# Side-chain substitutions in a nanobody against a BON domain-containing protein

The target is a BON domain-containing protein from an Armatimonadota bacterium.

Target sequence: MISDTTIARSAKSALANDPRVGAMDITVHSYRGRVQLVGEVTSLEQMEAAEEVARSVPGVVEVINNLRLVRLTSRHEVMEES

Starting nanobody, numbered sequentially along the chain: QVQLQESGGGLVQAGGSLRLSCAASGRTDGIFSMGWFRQAPGKEREFVAAVSYSGRITYYADSVKGRFTISRDNAKNTVFLQMNSLKPEDTAVYYCAGAEVSLSGGLESAVDYWGKGTQVTVSS

Here is the predicted structure of the unmutated complex.
Amino acid sequence: MISDTTIARSAKSALANDPRVGAMDITVHSYRGRVQLVGEVTSLEQMEAAEEVARSVPGVVEVINNLRLVRLTSRHEVMEES
Amino acid sequence: QVQLQESGGGLVQAGGSLRLSCAASGRTDGIFSMGWFRQAPGKEREFVAAVSYSGRITYYADSVKGRFTISRDNAKNTVFLQMNSLKPEDTAVYYCAGAEVSLSGGLESAVDYWGKGTQVTVSS
Repeated sequence: MISDTTIARSAKSALANDPRVGAMDITVHSYRGRVQLVGEVTSLEQMEAAEEVARSVPGVVEVINNLRLVRLTSRHEVMEES
Repeated sequence: QVQLQESGGGLVQAGGSLRLSCAASGRTDGIFSMGWFRQAPGKEREFVAAVSYSGRITYYADSVKGRFTISRDNAKNTVFLQMNSLKPEDTAVYYCAGAEVSLSGGLESAVDYWGKGTQVTVSS
């Protein structure tokens, strides 16, 4: 039986090492193999990759992806230039 | 502002198939999840299926696993629900759902955008 502590640590490591996710600061919680991801990402591709990576970690039975997209808007940049 | 437009509902005999489509328009660049909920008369709206941004991760309610298949075409901003082996219990209004976060938990509260619904009626 893989402990939640081991699952969370393995998931955090797997996320840190995946080039699609990058060096994002993602918090990982595990409870009975249900893994929750919390944090901010800069693309939907990163958001999806993080869940995919977490789902592949031994002992994970389910991933609850609570990541949020953070991005700059071109509207804000345009308004400031005027 | 996102608009979701369902199509493909209708009447079908038990054992039959239907394919629902939901097209998203407007500012869709932040939509991570698309999926379907359904509400039968006198019941609470329940999760049916959802799919992630690129279509690689899918989620299904236990009641539809093996019978329904969800897929997504990002070039068309459209999600599809292929419903096979339909049962009278599948009779409901099916709502397209879109969310800026994952619908991995199947929670209605995570949904940001709803379609108007399309009726599916399965006769015995």

All structures here are computer models, and every effect on binding is predicted from them rather than measured.

## Y53->W

In the binder's CDR2, Y53 rests against target L44 and E45, hydrogen-bonds to E45, and bonds through its backbone to E48. With tryptophan, predicted affinity is essentially unchanged, and the starting design remains the parent. W53 keeps the packing without either hydrogen bond, suggesting that the ring matters more.

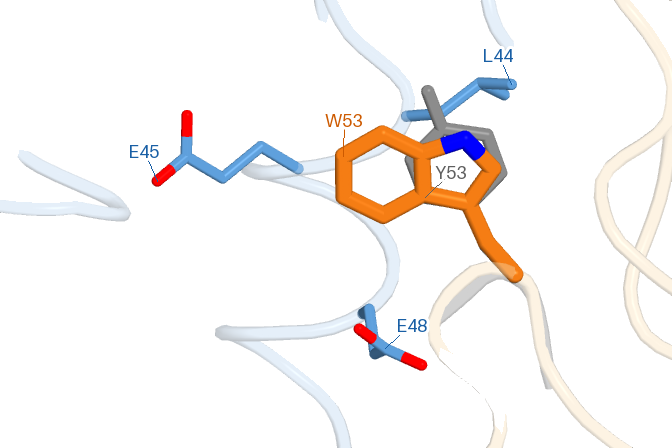
Y53->W beside target L44, E45 and E48, with the old side chain gray, the new one orange and target residues blue. Each close-up shows one of several predicted models, with close polar atoms joined by dashes; the text follows the consensus of the predictions, so the two can differ.

## Y53->F

Phenylalanine removes the hydroxyl from the same tyrosine, which lies on target L44 and E45. The substitution is expected neither to help nor to hurt, and is not retained. Again the packing survives without the hydrogen bonds, so the hydroxyl appears dispensable.

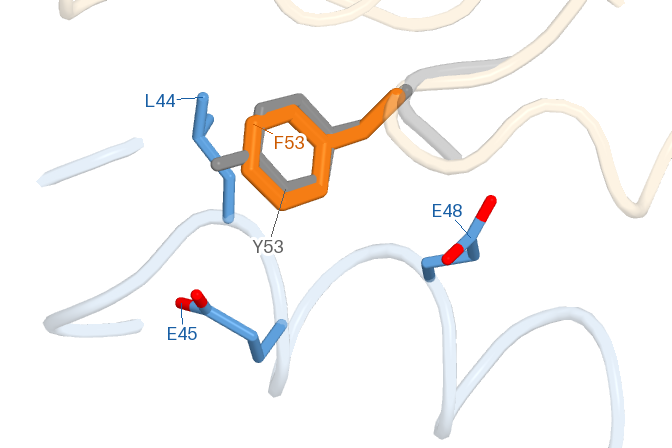
Y53->F with target L44, E45 and E48.

## I57->R

Binder I57, in CDR2, lies across E51, E52 and R55 of the target helix. Predicted affinity decreases with arginine, so isoleucine stays. The variant cannot be placed reliably on the target. Despite the nearby glutamates, a flexible cation may pack less well and be repelled by target R55.

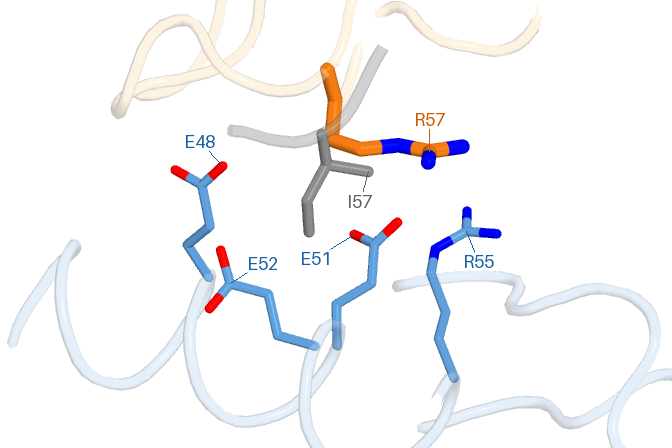
I57->R with target E48, E51, E52 and R55.

## R56->K

Binder R56 forms salt bridges with target E48 and E52, near the like-charged target R20. Lysine leaves predicted affinity about level, and the parent stands. K56 keeps the bridge to E52 and merely packs against E48, so pairing with both glutamates seems unnecessary.

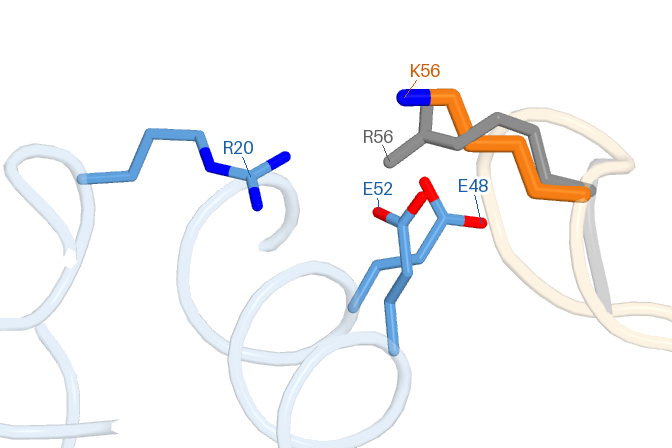
R56->K with target R20, E48 and E52.

## S104->I

In CDR3, binder S104 hydrogen-bonds to the backbone of target strand residues V63 and N65. Isoleucine is expected to hurt severely and is dropped. No dependable binding geometry emerges. A branched hydrocarbon cannot replace the hydroxyl's bonding and may crowd the strand.

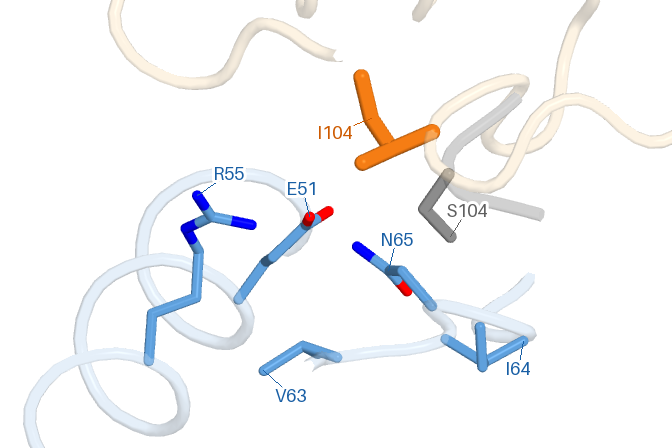
S104->I, laid onto the parent's pose, with target E51, R55, V63, I64 and N65.

## I57->K

Lysine replaces the binder isoleucine that covers target E51, E52 and R55. Predicted affinity decreases sharply, and I57 is kept. The modelled placement is uncertain, but the results for both cations suggest that this spot favors nonpolar contact with the stems of the charged side chains.

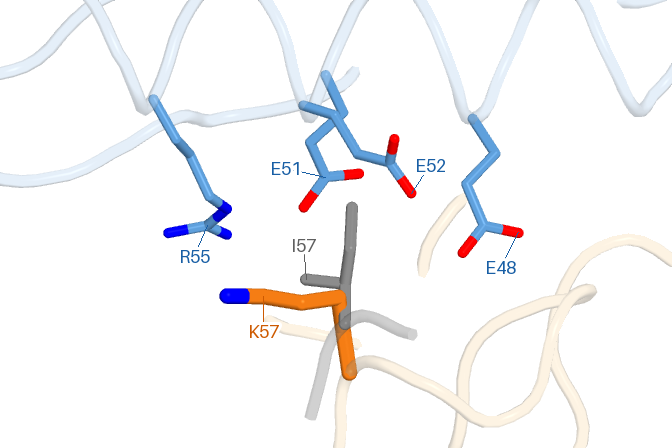
I57->K with target E48, E51, E52 and R55.

## I31->M

Binder I31, in CDR1, only grazes target L44. Methionine makes no appreciable difference to predicted affinity and is not adopted. Its contact with L44 is equally marginal, which may explain the tolerance.

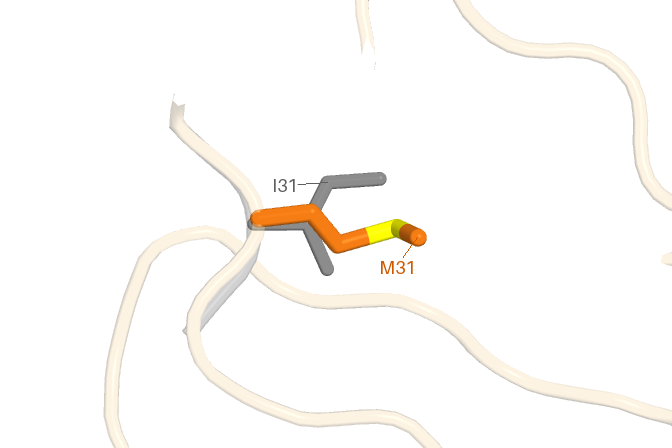
I31->M, with no target residue near enough to be drawn.

## F32->Y

The ring of binder F32, also in CDR1, sits against target L44, M47 and E48. Predicted affinity increases with tyrosine, and this variant becomes the parent. Y32 preserves the packing and adds a hydrogen bond to target E51, while binder Y53 loses its bond to target E45. The gain probably comes from a hydroxyl that reaches a carboxylate from a ring already well seated.

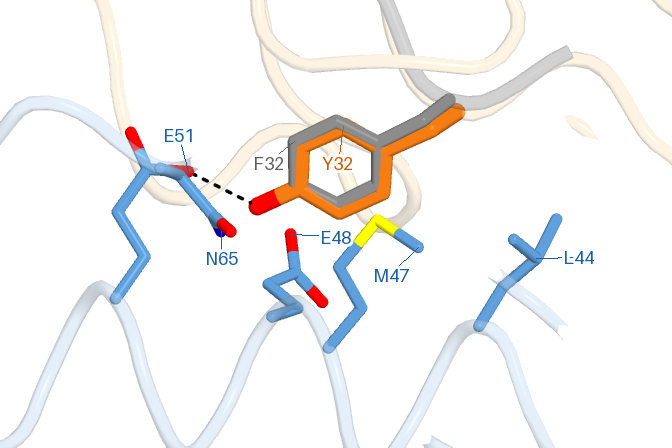
F32->Y with target L44, M47, E48, E51 and N65.

## Y32->L

Binder Y32 now contacts target L44, M47 and E48 and bonds to E51. Leucine brings a large decrease in predicted affinity, so tyrosine stays. The complex has no convincing arrangement. Hydrophobicity alone seems insufficient without the reach and flat face shared by phenylalanine and tyrosine.

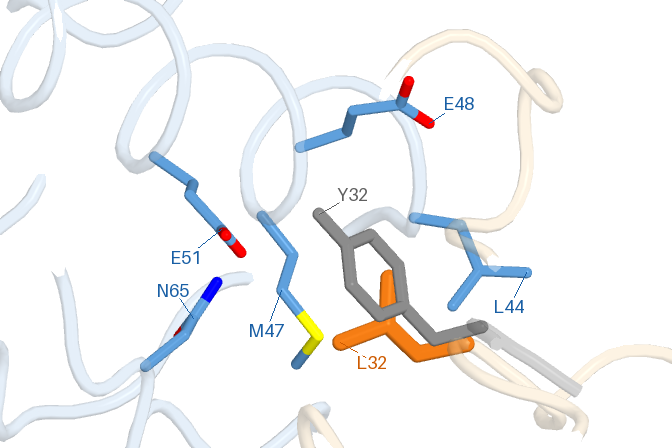
Y32->L with target L44, M47, E48, E51 and N65.

## G30->S

Binder G30 lightly brushes target L44 and R71. Predicted affinity holds steady with serine, and the parent keeps glycine. S30 skims target L44 and L69. Elsewhere, binder Y32 gains packing against target E51 and binder Y59 bonds to target R55, showing that extra contacts need not bring a net benefit.

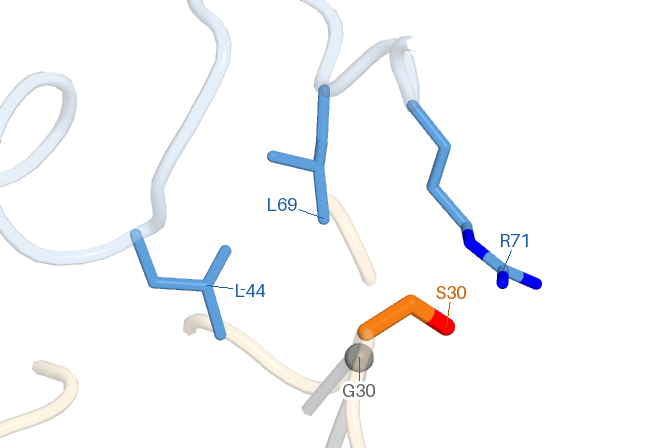
G30->S with target L44, L69 and R71.

## I31->Y

Tyrosine replaces binder I31, at the fringe of target L44. This substitution is expected to hurt and is set aside. Y31 hardly reaches L44 either, while binder Y53 loses its backbone bond to target E48 and binder R56 stops packing against that glutamate. The bulky ring may disturb neighboring CDR2 in a way that flexible methionine does not.

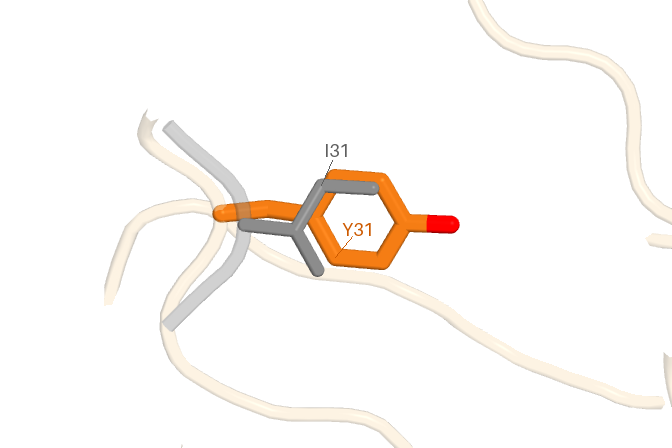
I31->Y, with no target residue within drawing range.

## Y32->H

Histidine replaces binder Y32, whose ring lies on target L44, M47 and E48 and whose hydroxyl meets E51. Predicted affinity decreases steeply, leaving the parent unchanged. No trustworthy pose is found. Although aromatic, histidine is smaller and more polar, and probably covers the leucine and methionine poorly.

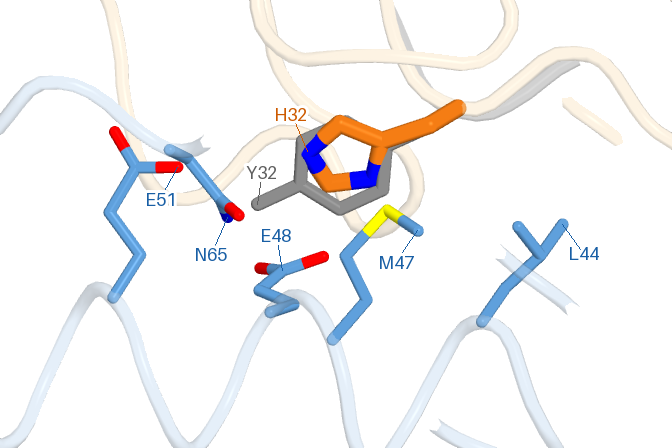
Y32->H with target L44, M47, E48, E51 and N65.

## S102->N

Binder S102, in CDR3, hydrogen-bonds to target E51 and leans on N65. Asparagine is expected to help, and it joins Y32 in the parent. N102 retains the E51 bond, packs against target E51, I64 and N65, and bonds to the backbone of V63 and N65. Binder Y32 also gains packing against E51. The longer amide, both donor and acceptor, appears able to engage helix and strand together.

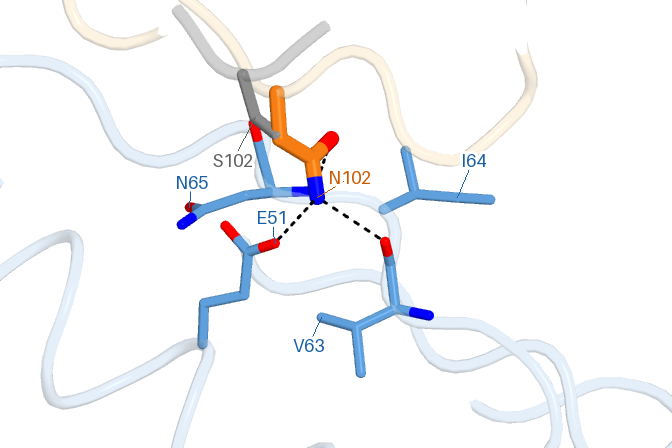
S102->N with target E51, V63, I64 and N65.

## S104->G

In this parent, binder S104 hydrogen-bonds to the backbone of target V63. With glycine, predicted affinity decreases greatly, and serine is retained. G104 makes no persistent contact, binder N102 loses its packing against target I64 and its bond to the N65 backbone, and binder D29 loses its salt bridge to target R71. Taken with the isoleucine result, this suggests that the small hydroxyl side chain holds CDR3 against the strand.

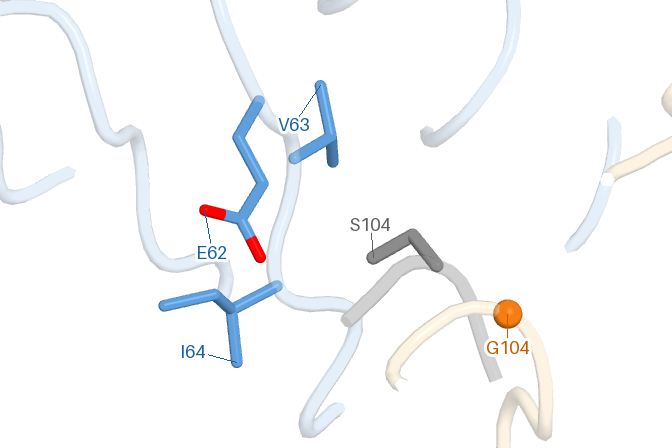
S104->G with target E62, V63 and I64.

## L107->R

Binder L107, in CDR3, has no lasting contact with the target. Arginine increases predicted affinity and is carried forward with Y32 and N102. R107 only brushes target I64 and N66, so its direct contacts do not explain the gain.

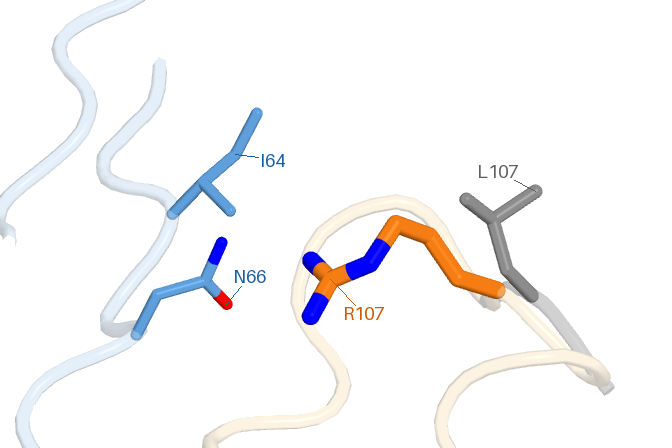
L107->R, with the previous binder laid onto the new pose, beside target I64 and N66.

## Y32->G

Binder Y32 now packs against target L44, M47, E48 and E51 and hydrogen-bonds to E51 and N65. Glycine is expected to hurt badly and is not kept. The variant's position on the target is unresolved, plausibly because removing the side chain takes away a central anchor and loosens CDR1.

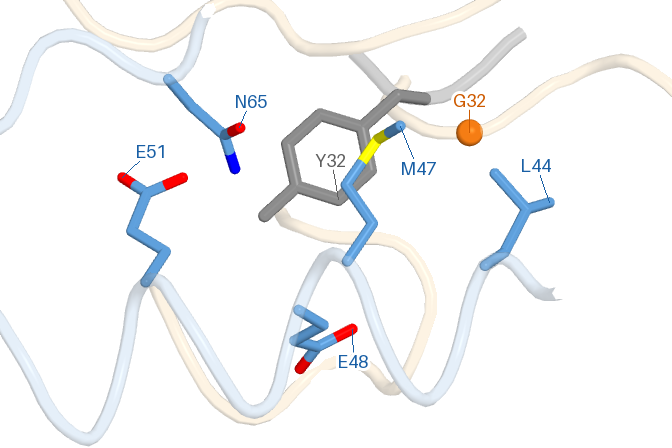
Y32->G with target L44, M47, E48, E51 and N65.

## Y53->N

Binder Y53 covers target L44 and E45, with its backbone bonded to E48. Asparagine decreases predicted affinity, so tyrosine remains. N53 touches only L44, and binder Y59 loses its bond to target R55. Since tryptophan and phenylalanine are tolerated in the starting design, the likely deficit is broad aromatic surface.

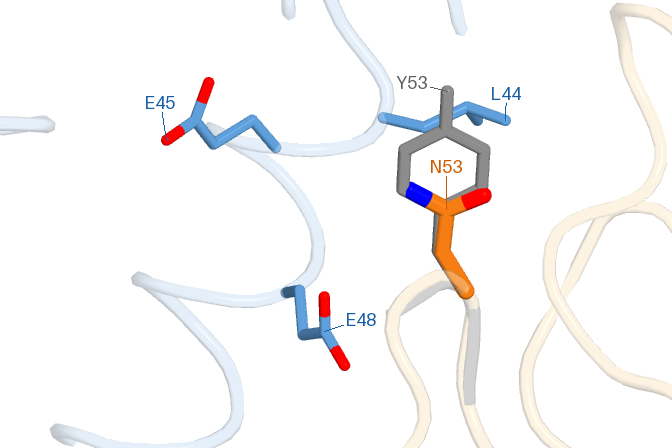
Y53->N with target L44, E45 and E48.

## F32->Y/S102->N/L107->R

The best design combines these three substitutions, and its predicted affinity is far higher than that of the starting nanobody.

Final sequence: QVQLQESGGGLVQAGGSLRLSCAASGRTDGIYSMGWFRQAPGKEREFVAAVSYSGRITYYADSVKGRFTISRDNAKNTVFLQMNSLKPEDTAVYYCAGAEVNLSGGRESAVDYWGKGTQVTVSS

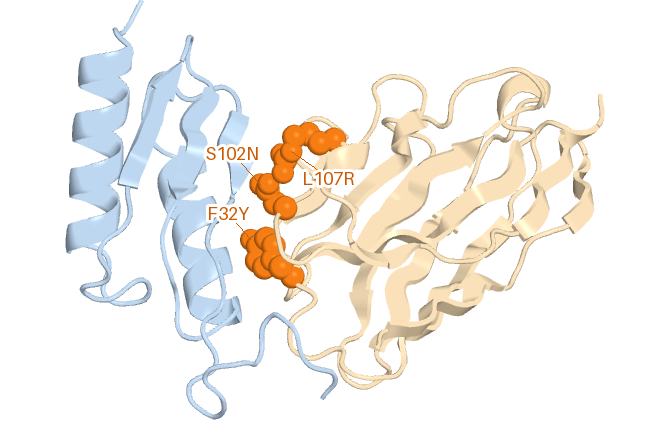
The final complex, with the target pale blue, the binder pale orange and the side chains from F32->Y/S102->N/L107->R as orange spheres.

## What the target wants from a binder

The predictions favor a binder that grips both the target helix from L44 to R55 and the strand from E62 to N65. On the helix, they favor tyrosine at binder position 32, combining ring packing with a bond to target E51, along with an aromatic ring at 53 and nonpolar isoleucine at 57. Either arginine or lysine at 56 can pair with target E52. Binder S52 and S54 bond to target E48, binder Y59 to target E51 and R55, and binder D29 pairs with target R71, although no substitution tests these positions.

Along the strand, the models prefer compact polar side chains that reach the target backbone: asparagine at binder position 102 and serine at 104, which in the final design also bonds to target E62. Arginine is favored over leucine at 107, for unclear reasons.

The predictions argue against smaller residues at binder position 32, asparagine at 53, cations at 57, tyrosine at 31, and either a bulky hydrocarbon or glycine at 104. Although the helix is rich in glutamate, they favor close packing and well-placed hydrogen bonds over added positive charge on that face.